# Mutations in a minibinder against an Rrf2 family regulator

The target was an Rrf2 family transcriptional regulator from Bacillales.

Target sequence: MKNNRLAVSIHILSLAALHSREQLTSDFIARSIQTNSVVVRRLTSELKHAGLLTSQPGITGIQLTRLSTDITLLDIYKAIQGNQESVFAIHQNPNPHCEVGANIQSTLDTTFGKVQQAIEKELSNQTLQDIVNDLFE

Starting binder sequence: DERRRRELRAQFLILREVVRSQAVKYGFSPEEIELVLEEFRRAYEGVESVRQAFRLARRFSRLLRRGAETGDAEEALRLMRQ

All structures and effects on binding reported here were computed, not measured.

## Binder helices 1 and 3 around target Asn133 and Phe136

Trial 1 introduced S21D/A57L/R65Q. Binder Ser21 had rested against target Gln129 and hydrogen-bonded to Asn133, while binder Ala57 met target Phe136 and binder Arg65 grazed target Glu137. The variant's affinity was estimated to be lower than that of the starting design. It could not be placed reliably on the target, so contacts offered no explanation.

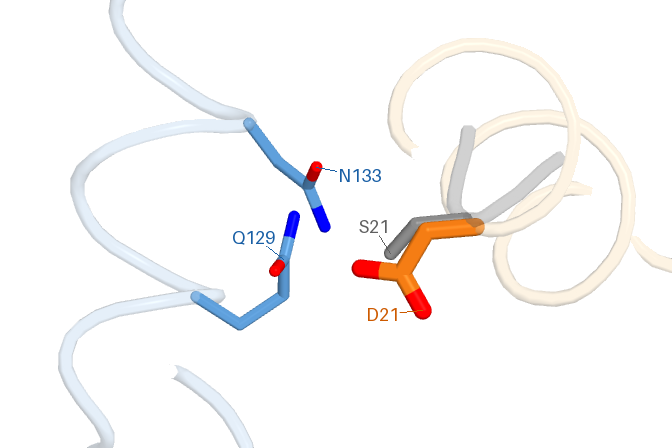
S21D, overlaid on the earlier pose, with the old side chain gray, the new one orange, and target Gln129 and Asn133 blue. In every panel, a dashed line is a polar contact in that particular model; the discussion ignores those that don't recur across predictions.

In trial 2, I14M/K25T/R58Y replaced an isoleucine against target Leu18 and His19, a lysine salt-bridged to target Asp134 and Glu137, and an arginine that met target Phe136 and hydrogen-bonded to the Leu135 backbone. The computed verdict was a loss. No dependable pose emerged, although removing the lysine's charge pairing may have contributed.

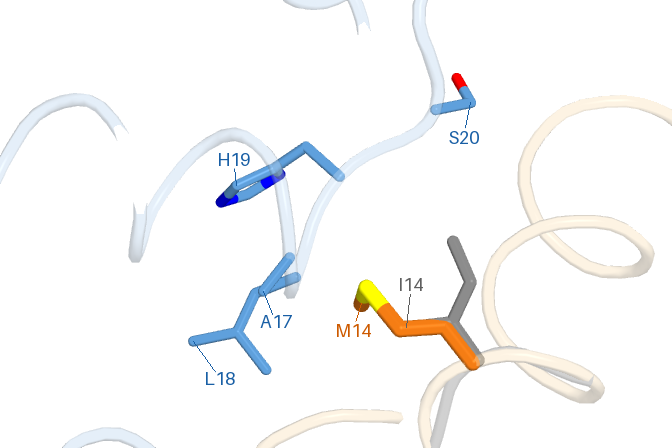
I14M, overlaid on the earlier pose, near target Leu18 and His19.

Trial 3, V18F/R58K/S61Q, changed three residues touching target Phe136. The valine also reached target Val132, and the arginine and serine hydrogen-bonded to the target backbone. The mutations were predicted to destabilize the complex. The binding mode became uncertain, possibly because larger side chains at binder positions 18 and 61 crowded this patch.

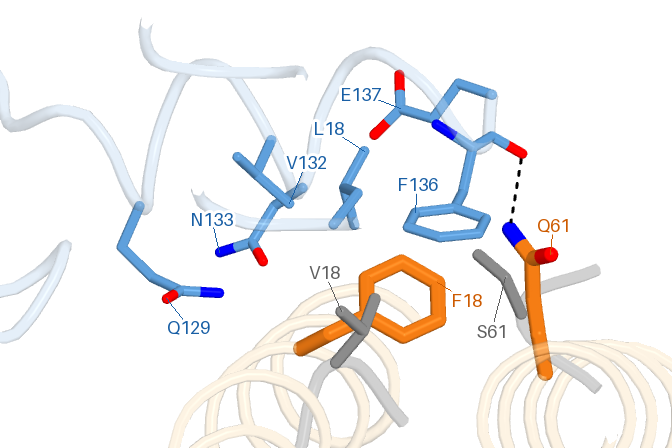
V18F/S61Q near target Val132 and Phe136.

Trial 4 made Q11L/Q22N/A57W. Binder Gln11 and Gln22 had hydrogen-bonded to the backbone of target Leu18 and Asn133, respectively, and the alanine lay against target Phe136. Predicted association seemed to deteriorate, and the starting design remained the running best. Without a trustworthy pose, lost hydrogen bonding and tryptophan's bulk were only possible causes.

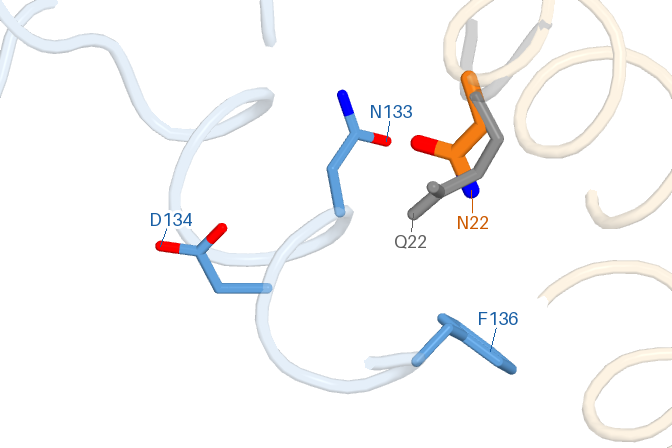
Q22N, overlaid on the earlier pose, near target Asn133 and Phe136.

## Binder helix 1 between target Leu18 and Gln129

Trial 5 introduced Q11K/I14T/L15F. The glutamine had bonded to the backbone of target Leu18, the isoleucine lay against target Leu18 and His19, and the leucine only brushed target Leu18 and Phe136. The combination seemed to help predicted binding greatly and became the running best.

The pose shifted. Binder Lys11 hydrogen-bonded to the backbone of target Ala16, Ala17 and His19, the backbone of binder Thr14 bonded to target Gln129, and binder Phe15 settled against target Leu18 and Phe136. Binder Glu7 now reached target Ser20 and Arg21, and binder Leu13 met target Leu67, while binder Ser21 and Gln22 gave up some contacts. Lysine's ammonium group plausibly suited the carbonyls exposed at the end of a target helix, but no mutation was tested alone.

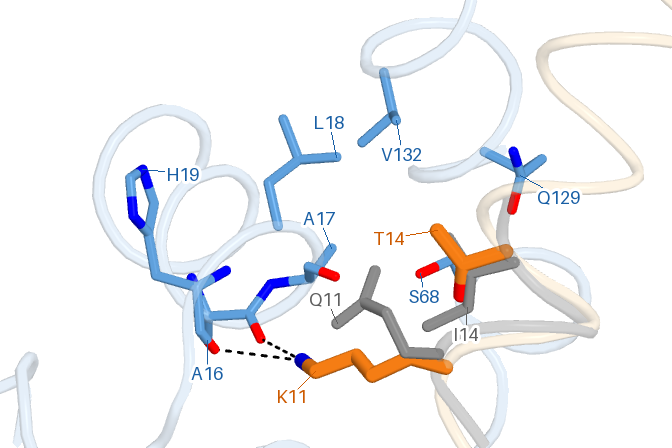
Q11K/I14T, with the old binder overlaid on the new pose, near target Ala16 to His19 and Gln129.

In trial 6, T14L/E17T/R65N altered the threonine bonded to target Gln129, a glutamate resting on that same residue, and the arginine grazing target Glu137. Affinity was estimated to be far lower than that of the running best. Binder Leu14 touched target Ala17 but lacked the backbone hydrogen bond, whereas binder Thr17 still met target Gln129 and binder Ser21 gained a bond to target Asn133. The larger leucine may have changed how helix 1 was seated.

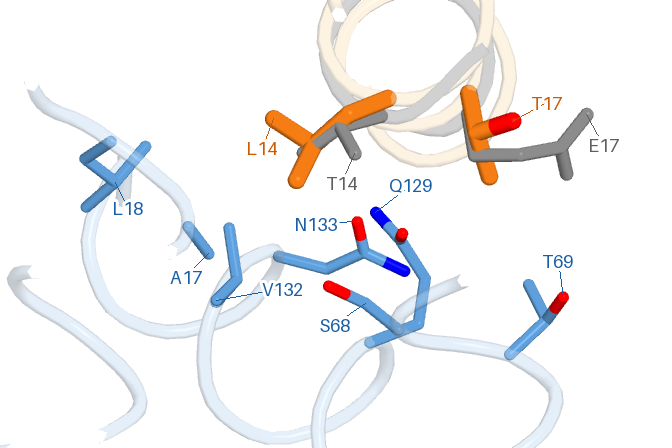
T14L/E17T near target Ala17 and Gln129.

Trial 7, K11I/T14K/E17P, replaced the lysine bonded to the target backbone and two residues contacting target Gln129. The computed verdict was a large loss, and no reliable complex was obtained. Isoleucine cannot make lysine's side-chain hydrogen bonds and proline tends to break helices, so either could have been responsible.

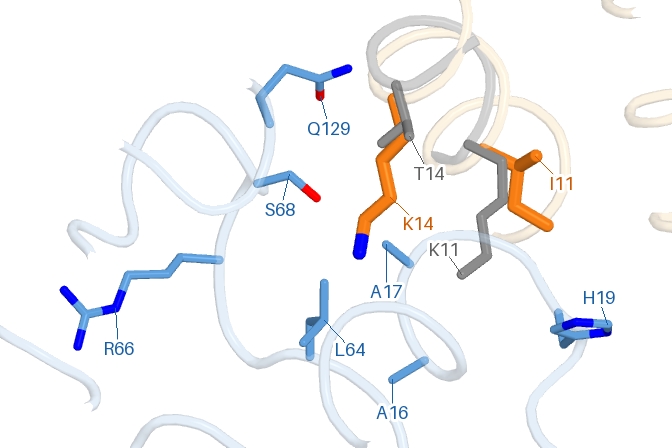
K11I/T14K, overlaid on the earlier pose, near target Ala16, Ala17, His19 and Gln129.

## Target Phe136 and the His19 loop

Trial 8 made L35A/R51S/R58L. Binder Leu35 in helix 2 and Arg51 in helix 3 had no persistent target contact, and binder Arg58 now only skimmed target Phe136. The mutations were predicted to stabilize the complex and were carried forward.

Binder Leu58 packed against target Phe136, binder Ser51 lightly touched target Gln23, and binder Ala35 stayed out of contact. Binder Gln22 and Phe54 also gained contacts with target Phe136 and His19, respectively. Leucine probably offered the aromatic ring a better nonpolar surface than arginine had, though its share of the gain was not isolated.

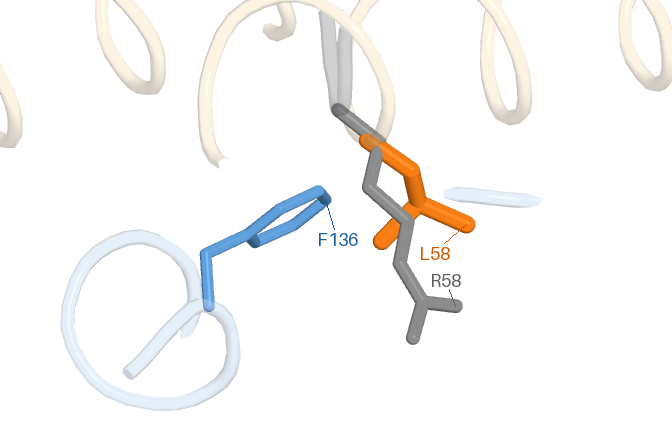
R58L beside target Phe136.

Trial 9 introduced E7Y/L13F/E17D. Binder Glu7 had contacted target Ser20 and the Arg21 backbone, while binder Leu13 and Glu17 met target Leu67 and Gln129, respectively. Modelled association seemed to deteriorate sharply. Binder Tyr7 added a bond to the target His19 backbone and binder Lys25 paired with target Glu137, but binder Phe13 lost target Leu67 and binder Phe54 lost target His19. The lost packing may have outweighed the polar gains.

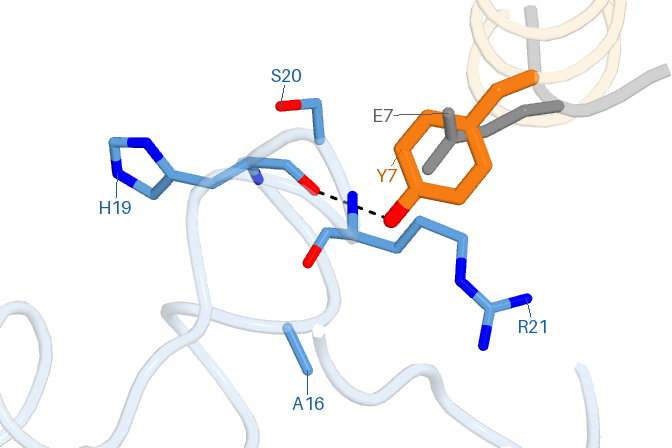
E7Y near target His19, Ser20 and Arg21.

In trial 10, G46R/F54Y/A73P changed two residues outside the interface and the phenylalanine spanning target Leu18, His19 and Phe136. The set seemed not to matter for predicted binding and was not kept. Binder Tyr54 retained the same partners, suggesting that either aromatic ring could serve. A salt bridge from binder Lys25 to target Glu137 brought no evident benefit.

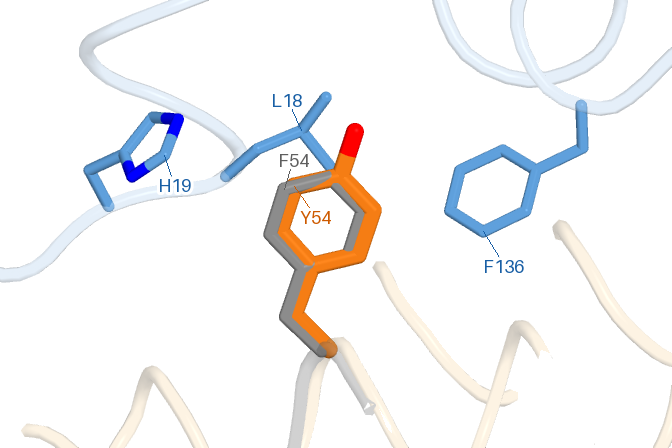
F54Y among target Leu18, His19 and Phe136.

Trial 11, V50R/F54Y/A57I, combined that tyrosine with changes to a valine against target His19 and Ser20 and the alanine against target Phe136. Estimated affinity fell far below that of the running best, and the pose was unresolved. Because F54Y had been tolerated, the larger side chains at binder positions 50 and 57 were the likelier causes.

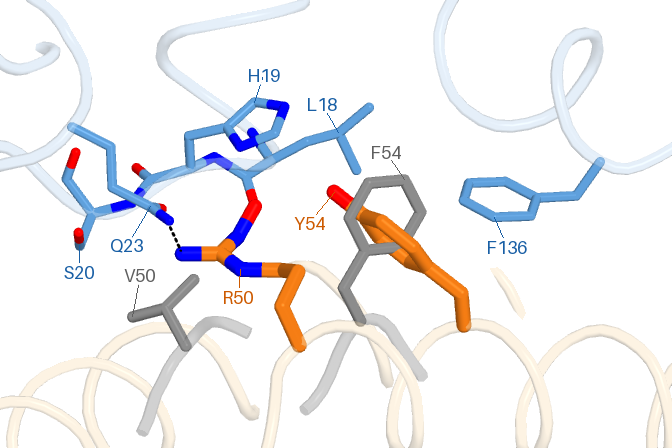
V50R/F54Y near target His19, Ser20 and Phe136.

Trial 12 made L13P/F54I/L77I, affecting the leucine on target Leu67, the spanning phenylalanine, and a helix 4 leucine with no lasting target contact. The predicted verdict was a loss. Binder Pro13 still touched target Leu67, but binder Ile54 reached only target Phe136, and binder Gln22 lost its bond to target Asn133. Isoleucine was probably too short to bridge the site, and proline may have distorted helix 1.

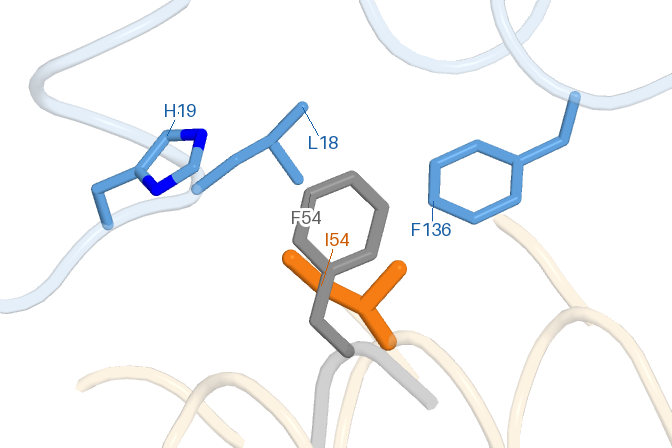
F54I among target Leu18, His19 and Phe136.

In trial 13, R3K/K11F/V50G replaced a noncontacting arginine, the lysine bonded to target Ala16, Ala17 and His19, and the valine against target His19 and Ser20. The mutations were predicted to destabilize the complex severely. No credible placement was found, perhaps because both side-chain hydrogen bonding and packing at this loop had been removed.

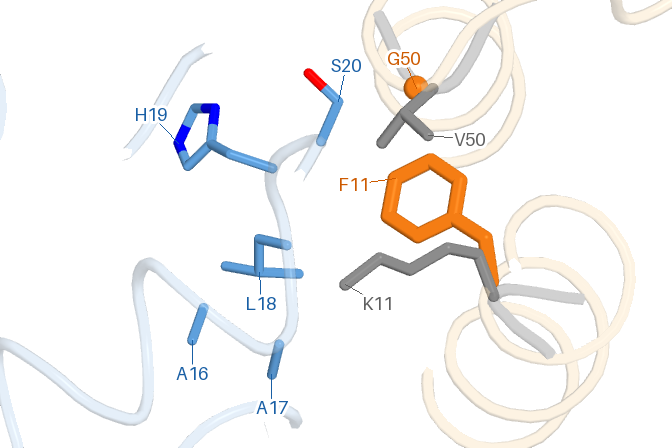
K11F/V50G, overlaid on the earlier pose, near target Ala16 to Ser20.

## The middle of binder helix 1

Trial 14, V18F/S21Y/A57W, put aromatic rings in place of the valine and alanine against target Phe136 and the serine against target Asn133. Predicted association seemed to deteriorate greatly, with no well-defined pose. V18F and A57W had each appeared in an earlier unfavorable set, consistent with limited room around target Phe136.

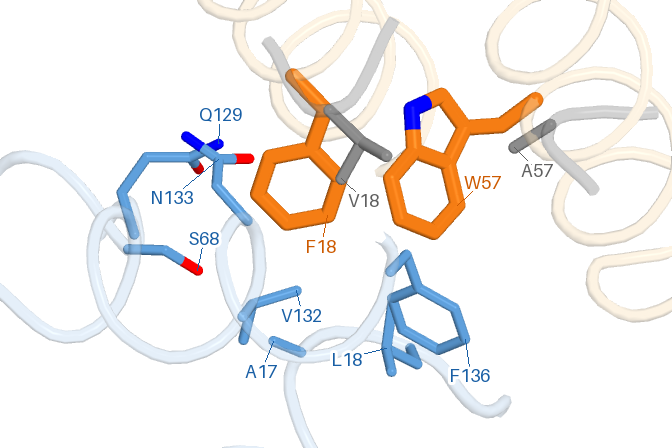
V18F/A57W near target Val132, Asn133 and Phe136.

Trial 15 introduced A10S/T14I/V18L. The alanine had grazed target Leu67, the threonine bonded to target Gln129, and the valine met target Phe136. These mutations seemed to hurt computed binding. Binder Ile14 kept the backbone bond and touched target Ala17, and binder Leu18 still met target Phe136, but binder Gln22 lost that ring. Added bulk may have disturbed the fit, although the contacts did not settle this.

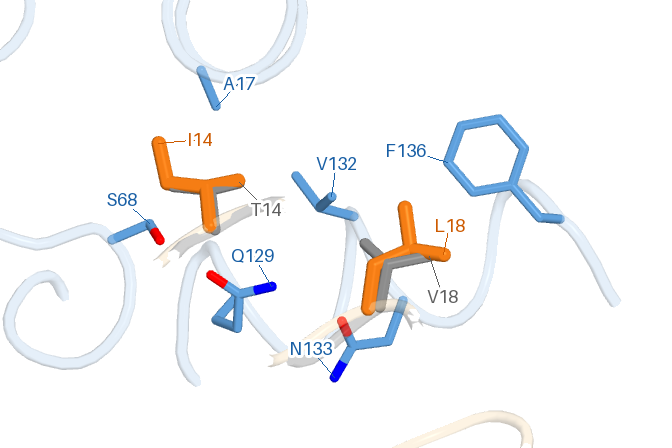
T14I/V18L near target Ala17, Gln129 and Phe136.

In trial 16, K11L/E17L/Q22H replaced the lysine bonded to the target backbone, the glutamate on target Gln129, and the glutamine linking target Asn133 and Phe136. Affinity was estimated to be much lower than that of the running best. The binder's position was indeterminate, as in every variant with a nonpolar residue 11, suggesting a need for a hydrogen-bond donor there.

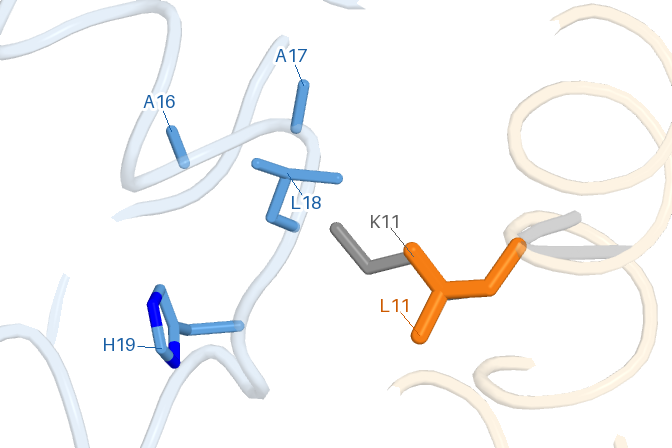
K11L, overlaid on the earlier pose, near target Ala16 to His19.

Trial 17, L13E/T14I/F15L, changed residues contacting target Leu67, Gln129 and Leu18, respectively. The computed verdict was a large loss. Binder Ile14 kept its backbone bond, but binder Glu13 made no stable contact and binder Leu15 only brushed target Leu18 and Phe136. Binder Gln22 and Phe54 also lost contacts, so weaker nonpolar packing may have loosened the wider interface.

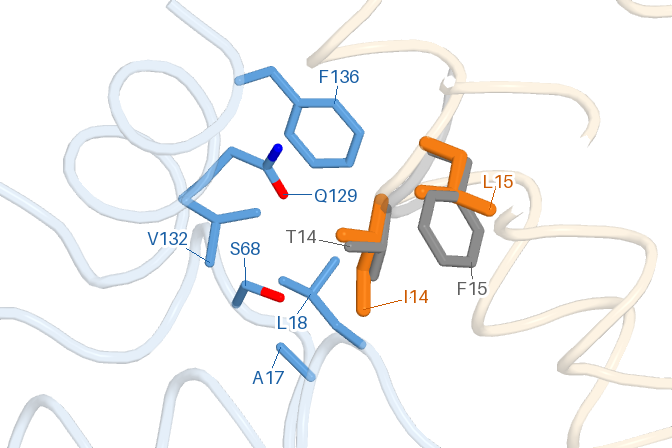
T14I/F15L near target Leu18, Gln129 and Phe136.

## The whole interface

The best design came from trial 8 and carried Q11K/I14T/L15F/L35A/R51S/R58L. It was predicted to bind far better than the starting design, with a confidently modelled interface.

Final binder sequence: DERRRRELRAKFLTFREVVRSQAVKYGFSPEEIEAVLEEFRRAYEGVESVSQAFRLALRFSRLLRRGAETGDAEEALRLMRQ

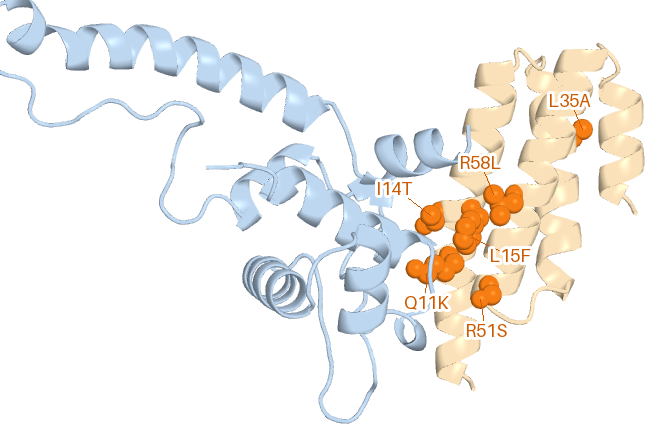
The final complex, with the target pale blue, the binder pale orange, and side chains that differ from the start as orange spheres.

Because mutations came in groups, preferences at single positions remained inferences. At the target segment from Ala16 to Arg21, the predictions favored polar partners for the backbone, chiefly binder Lys11 supported by Glu7, with binder Val50 against the loop. Across target Leu18, His19 and Phe136, they favored aromatic rings: binder Phe15, and Phe or Tyr at position 54. Target Phe136 was best surrounded by compact binder Val18 and Ala57 and nonpolar Leu58, with binder Gln22 bonding to the nearby backbone. Binder Leu13 suited target Leu67, and binder Thr14 and Glu17 suited target Gln129.

The predictions disfavored sets that placed a nonpolar residue at binder position 11, enlarged positions 14, 18 or 57, removed the rings at 15 or 54, replaced Leu13 or Val50, or put proline in helix 1.